The binder covers a mostly helical surface of its target, a DUF116 domain-containing protein from unclassified Candidatus Micrarchaeota, where hydrophobic side chains lie among charged ones.

Target sequence, possibly one domain of the protein: MSTRDVKLKVMNLFSVSERDASIIIIRIKNEKNKAAVAAARKRLVFLPNCLRNAERFKAGTCAATFDENGFHCQQCESLCQVGEVNRIFKSPVYTVPGSTMLYRIIKREKPSAIIGVGCVHEVEDGLAMCEKLGLPAVGIPLANEGCFNTFLDLEENRELLEEIGELRK

Starting minibinder, 64 residues: MTREEAKFLAAKKFFEVEEGKVTYEEKLEIFQEILEIVIEYNLSEEEFNQAKKDYMEHWRKQNQ

All structures and the effect of every swap are inferred from computer predictions, not measured.

At the start, binder helix 2 supplies most of the contacts, with help from helices 1 and 3. Each variant is built on the incumbent, the best design so far, and compared with it. Swaps always name binder residues.

Re: p.Phe31Met + p.Ile34Leu, the variant is predicted to bind far more loosely. In helix 2, binder Phe31 rests against target Phe14, Val16 and Ile24, and binder Ile34 also meets target Phe14. After the swaps, the binder cannot be placed reliably. Both replacements are hydrophobic, so shape may matter here, though neither swap is isolated. The starting design stays.

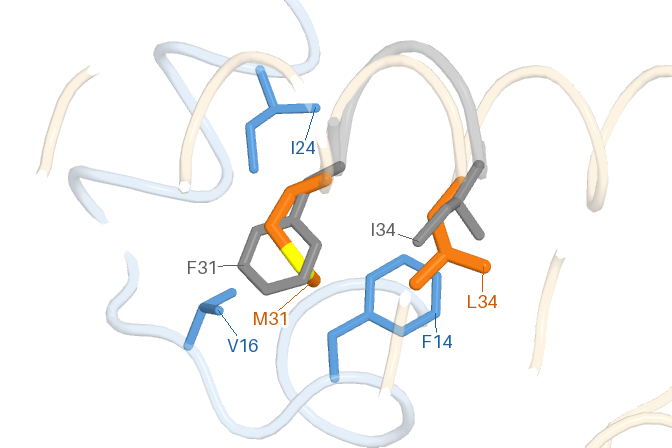
Binder p.Phe31Met + p.Ile34Leu with target Phe14, Val16 and Ile24, with old side chains in gray, new ones in orange and target residues in blue. Dashes in these pictures mark polar contacts in a single prediction; the discussion ignores those that don't recur across predictions.

The p.Ile39Glu variant is judged worse than the incumbent in predicted binding. Binder Ile39, in helix 2, only grazes target Ile28. Glutamate finds no lasting partner, and binder Glu36 loses its own contact with target Ile28. An added charge may be unwelcome beside that hydrophobic residue. The swap is dropped.

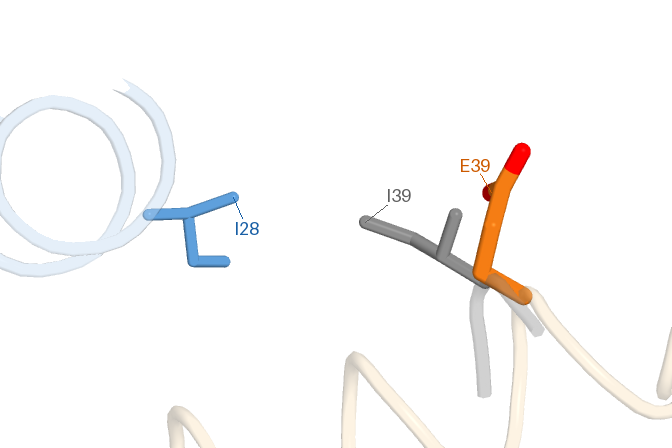
Binder p.Ile39Glu with target Ile28.

Expected effect on affinity of p.Glu25His + p.Gln32Asn: strongly detrimental. In helix 2, binder Glu25 forms a salt bridge with target Arg27, and binder Gln32 lies against the same arginine. The variant yields no trustworthy complex, so contacts cannot show which swap does the damage. Neither is kept.

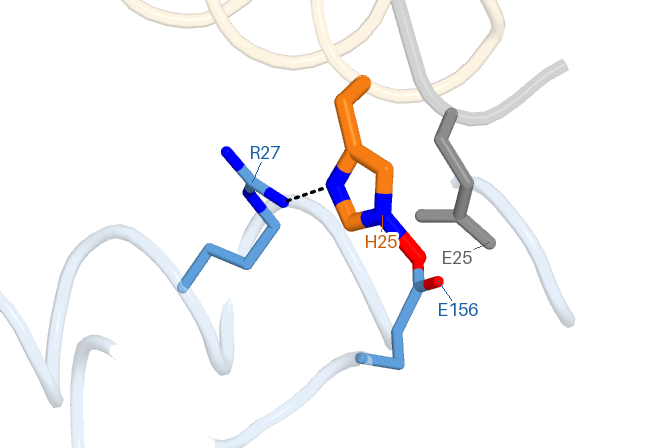
Binder p.Glu25His with target Arg27 and Glu156.

With p.Leu28Tyr + p.Phe31Leu + p.Gln32Lys + p.Leu35Tyr installed in helix 2, the design is predicted to be a far inferior binder. Binder Tyr28 adds a hydrogen bond to target Asp20, binder Lys32 a salt bridge to target Glu31, and binder Tyr35 contacts with target Val6 and Leu13. However, binder Leu31 falls short of target Val16, and binder Tyr24 and Glu36 lose packing. These losses may outweigh the gains, but no single swap can be blamed. The set is discarded.

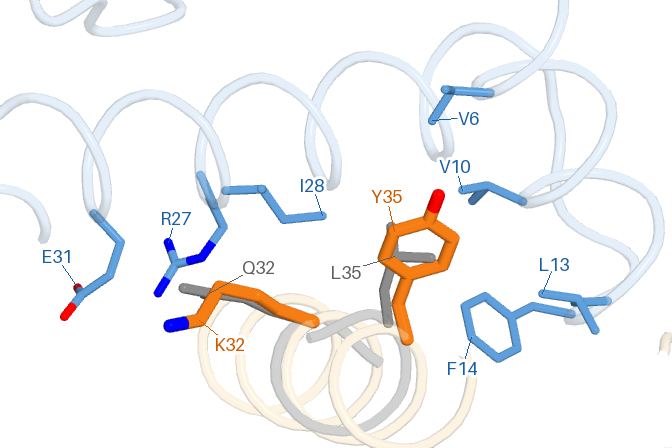
Binder p.Leu35Tyr + p.Gln32Lys with target Val6, Val10, Leu13, Phe14, Arg27, Ile28 and Glu31.

Carrying p.Glu25Ser, the binder roughly matches the incumbent in modelled binding. Binder Glu25 pairs with target Arg27 but also sits near the like charge of target Glu156. Serine gives up the salt bridge for a hydrogen bond to target Glu156 and a backbone hydrogen bond with target Arg27. Lost attraction and relieved repulsion plausibly cancel. The incumbent stands.

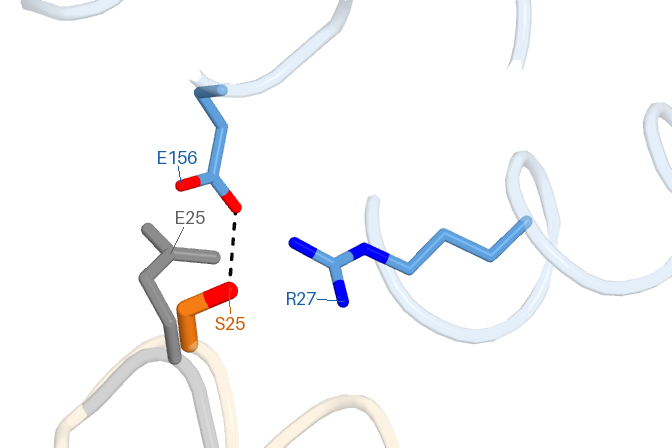
Binder p.Glu25Ser with target Arg27 and Glu156.

From what the model says, p.Val38Met likely enhances binding. Binder Val38, in helix 2, brushes target Lys9 and Leu13, while methionine brushes only the leucine. A longer, flexible side chain may suit this hydrophobic edge, but the contacts do not explain the gain. This variant becomes the incumbent.

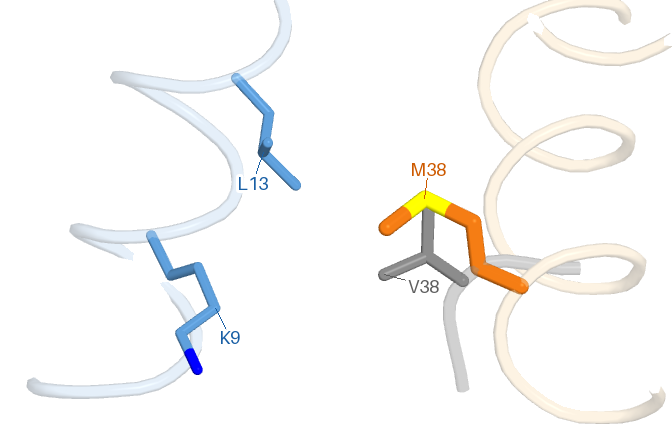
Binder p.Val38Met with target Lys9 and Leu13.

Re: p.Glu25Ser, now alongside binder Met38, predicted binding is about as tight as the incumbent's. Serine again hydrogen-bonds to target Glu156, and the salt bridge to target Arg27 again disappears. The trade still looks even, and the swap is not adopted.

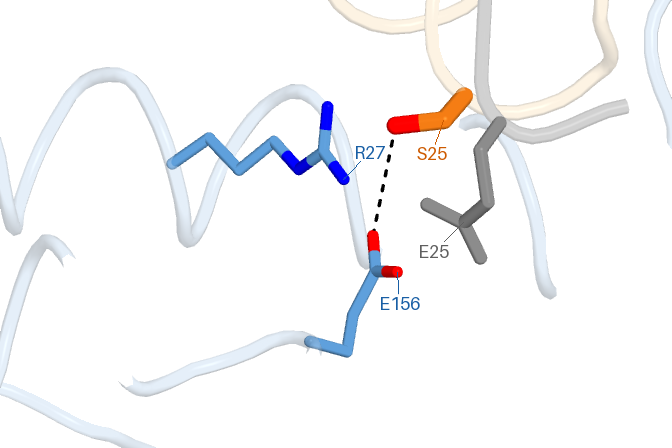
Binder p.Glu25Ser beside target Arg27 and Glu156.

Set against the incumbent, p.Tyr24Arg + p.Glu29Tyr + p.Glu45Gln + p.Phe48Ile is judged worse in computed binding. In helix 2, binder Arg24 replaces a hydrogen bond to target Asp20 with a salt bridge, but approaches the positive target Arg19. Binder Tyr29 gains packing with target Arg27 and a hydrogen bond to target Glu156. In helix 3, binder Gln45 loses the hydrogen bond to target Asn12, and binder Ile48 loses the phenylalanine's hold on target Leu13 and Phe14. Repulsion and lost packing could both contribute. None is carried forward.

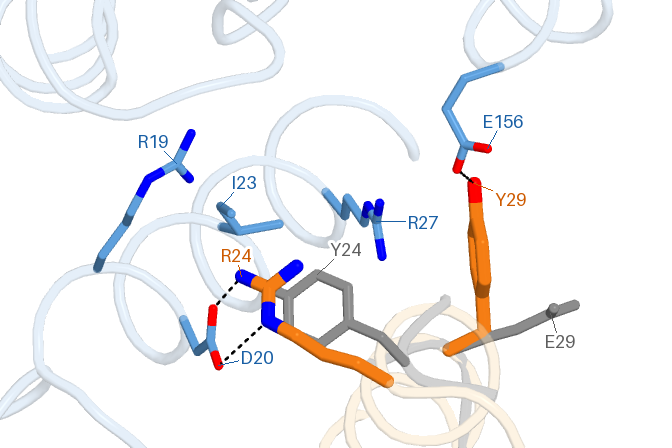
Binder p.Tyr24Arg + p.Glu29Tyr with target Arg19, Asp20, Ile23, Arg27 and Glu156.

Predicted effect on affinity of p.Gln32Met: strongly detrimental. Methionine keeps the glutamine's contact with target Arg27 and adds target Ile28, while binder Leu28 slips off target Arg27. These modest changes do not account for so large a drop. The incumbent is unchanged.

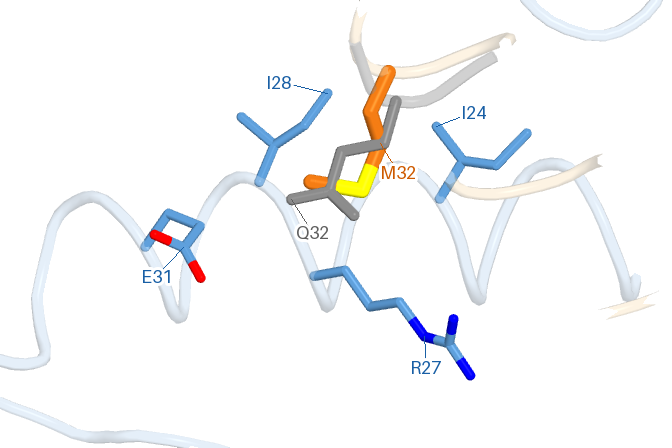
Binder p.Gln32Met with target Ile24, Arg27, Ile28 and Glu31.

With p.Glu36Lys installed, the design is expected to be an inferior binder. Binder Glu36, in helix 2, only skims target Ile28 and Glu31, whereas lysine packs against the first and forms a salt bridge with the second. The contacts look favorable and leave the loss unexplained. The swap is set aside.

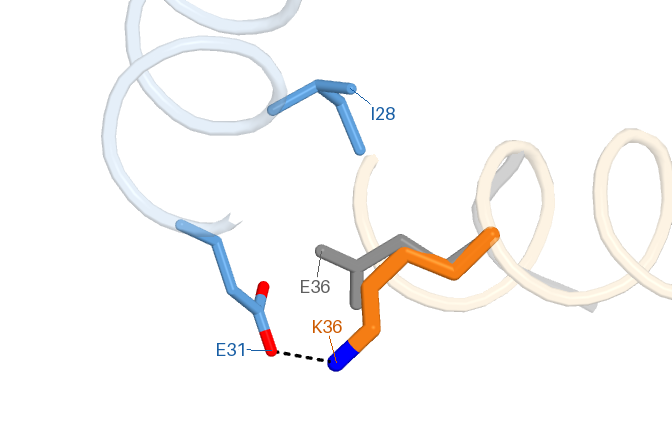
Binder p.Glu36Lys with target Ile28 and Glu31.

The binder carrying p.Glu25Ser + p.Leu35Tyr outperforms the incumbent in predicted binding. Binder Tyr35 keeps the leucine's contacts with target Val10, Phe14 and Ile28 and extends to target Lys9 and Leu13. Binder Ser25 hydrogen-bonds to target Glu156, and binder Gln32 gains a hydrogen bond to the backbone of target Arg27 and packing with target Ile28. Serine alone is neutral on this incumbent, so the broad tyrosine ring probably drives the gain. Its presence in an earlier losing set suggests that its neighbors matter. Both swaps enter the incumbent.

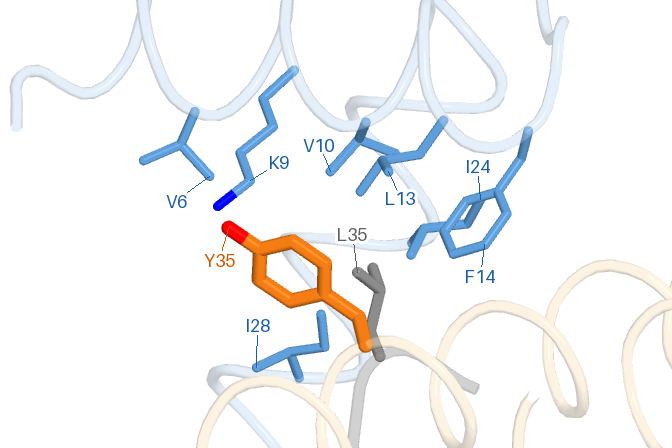
Binder p.Leu35Tyr with target Val6, Lys9, Val10, Leu13, Phe14, Ile24 and Ile28.

According to the model, p.Gln32His + p.Tyr35Gln + p.Glu36Phe + p.Glu45Asp likely diminishes binding greatly. In the incumbent, binder Gln32 and Glu45 hydrogen-bond to target Arg27 and Asn12 respectively, and binder Tyr35 spans the hydrophobic patch. No dependable arrangement emerges for the variant. Losing the ring is one plausible cause among several, and all four swaps are dropped.

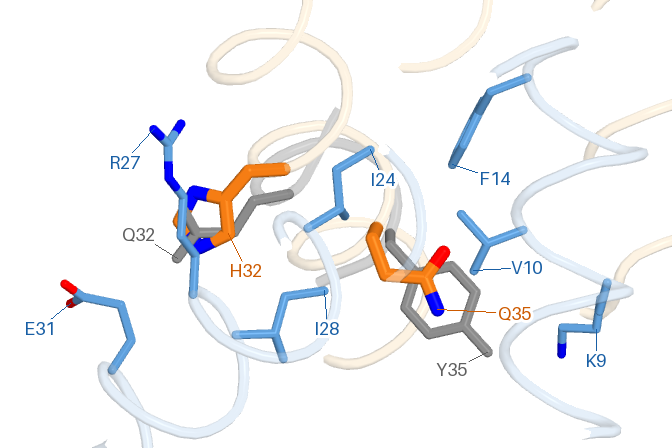
Binder p.Tyr35Gln + p.Gln32His with target Lys9, Val10, Phe14, Ile24, Arg27, Ile28 and Glu31.

Re: p.Phe14Tyr + p.Glu29Asp + p.Gln32Met + p.Glu36Met, the variant is predicted to bind more tightly. Binder Tyr14, in helix 1, still meets target Phe14, and binder Asp29 preserves a salt bridge with target Arg27. Binder Met32 gives up hydrogen bonds but lies along target Arg27, Ile28 and Glu31, while binder Met36 settles against the latter two. The methionines may jointly cover target Ile28. Since p.Gln32Met alone fares badly on an earlier incumbent, context appears important, and credit belongs to the set. All four are carried forward.

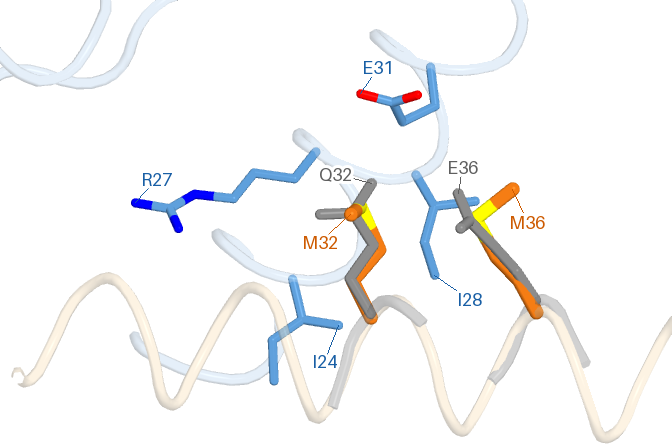
Binder p.Gln32Met + p.Glu36Met with target Ile24, Arg27, Ile28 and Glu31.

The p.Tyr14Ile + p.Tyr35Gln variant is judged far worse than the incumbent in modelled binding. Binder Ile14 hardly reaches target Phe14. Binder Gln35 retains target Phe14 and Ile28 but lets go of target Val6, Lys9, Val10 and Leu13. Binder Phe48 also parts from target Phe14, and binder Glu45 loses its hydrogen bond. Removing two rings probably leaves the hydrophobic patch poorly covered. Both tyrosines stay.

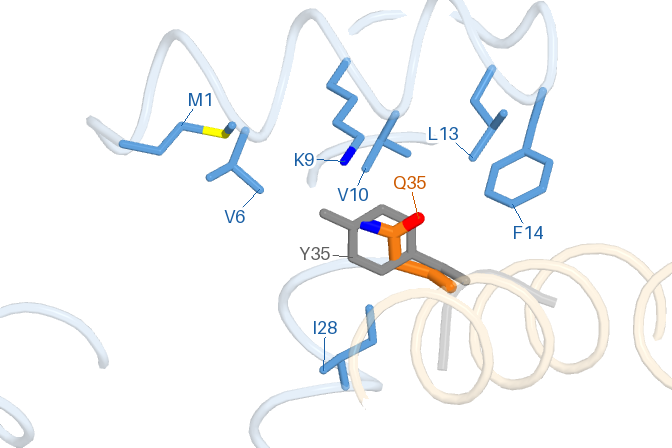
Binder p.Tyr35Gln with target Val6, Lys9, Val10, Leu13, Phe14 and Ile28.

Effect on affinity of p.Ile34Leu + p.Glu45Asp: essentially none expected. Binder Leu34 meets target Phe14 as isoleucine does. Binder Asp45 keeps target Leu13 and exchanges the hydrogen bond to target Asn12 for a salt bridge with target Lys9, while binder Lys27 pairs with target Asp20. Tolerance of leucine here hints that p.Phe31Met is the costlier swap in the first variant, though the backgrounds differ. The incumbent stands.

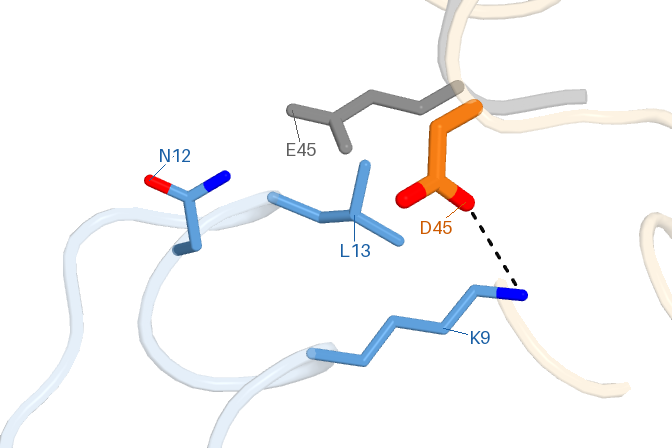
Binder p.Glu45Asp with target Lys9, Asn12 and Leu13.

With p.Leu28Met + p.Phe31Tyr installed, the design is computed to be a roughly equivalent binder. Binder Met28 keeps target Asp20, Ile23 and Ile24 and adds target Arg27, while binder Glu45 loses its hydrogen bond. Binder Tyr31 preserves the contacts with target Phe14, Val16 and Ile24, suggesting that either aromatic ring fits. Neither swap is adopted.

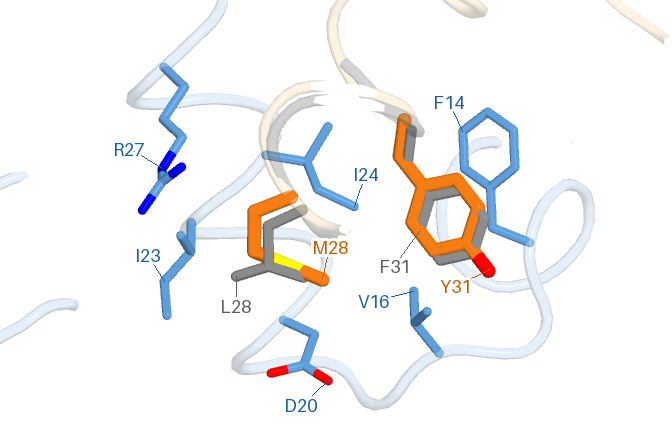
Binder p.Leu28Met + p.Phe31Tyr with target Phe14, Val16, Asp20, Ile23, Ile24 and Arg27.

Carrying p.Tyr24Leu + p.Leu28Met + p.Ile34Gln + p.Phe48Tyr, the binder falls far below the incumbent in predicted binding. Its position on the target is too uncertain to read new contacts. Leucine cannot reproduce the hydrogen bond from binder Tyr24 to target Asp20, and binder Gln34 and Tyr48 add polar groups at positions that face target Phe14. Any of these might contribute. The set is rejected.

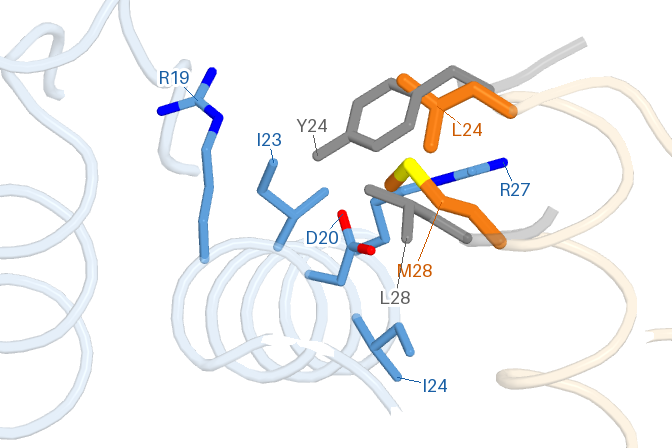
Binder p.Leu28Met + p.Tyr24Leu with target Arg19, Asp20, Ile23, Ile24 and Arg27.

The best design overall carries p.Phe14Tyr + p.Glu25Ser + p.Glu29Asp + p.Gln32Met + p.Leu35Tyr + p.Glu36Met + p.Val38Met. It is predicted to bind far better than the start, with a confidently modelled interface.

Final sequence: MTREEAKFLAAKKYFEVEEGKVTYSEKLDIFMEIYMIMIEYNLSEEEFNQAKKDYMEHWRKQNQ

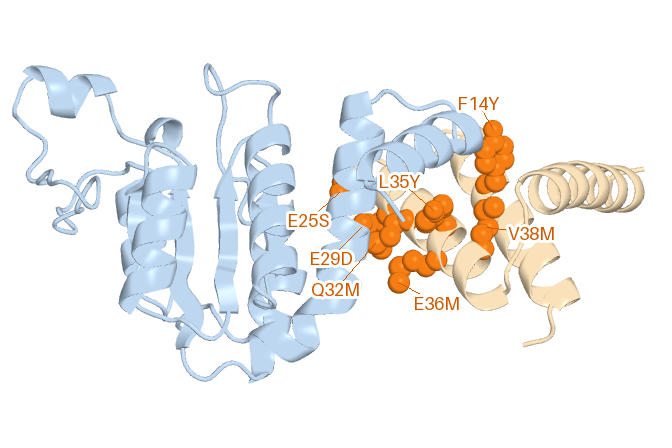
The whole final complex, with the target in pale blue, the binder in pale orange and side chains that differ from the start as orange spheres.

The predictions favor a binder that covers the hydrophobic patch of target Val10, Leu13, Phe14, Val16, Ile24 and Ile28 with large side chains. On the binder, that means tyrosine at 35, aromatic rings at 14, 31 and 48, and hydrophobic residues at 28 and 34. Methionine is favored at binder position 38, and at 32 and 36 as part of the combination that includes binder Tyr14 and Asp29.

Around the rim, the favored design pairs binder Tyr24 with target Asp20, an acid at binder position 29 with target Arg27, and an acid at binder position 45 with target Asn12 or Lys9. Serine at binder position 25 suits target Glu156 but brings no predicted gain alone.

The predictions disfavor combinations that replace the interface rings with nonaromatic side chains, especially glutamine at binder position 35. They also disfavor glutamate at binder position 39, lysine at 36, and methionine introduced by itself at 32. On this surface, an extra salt bridge or contact is not enough to expect tighter binding.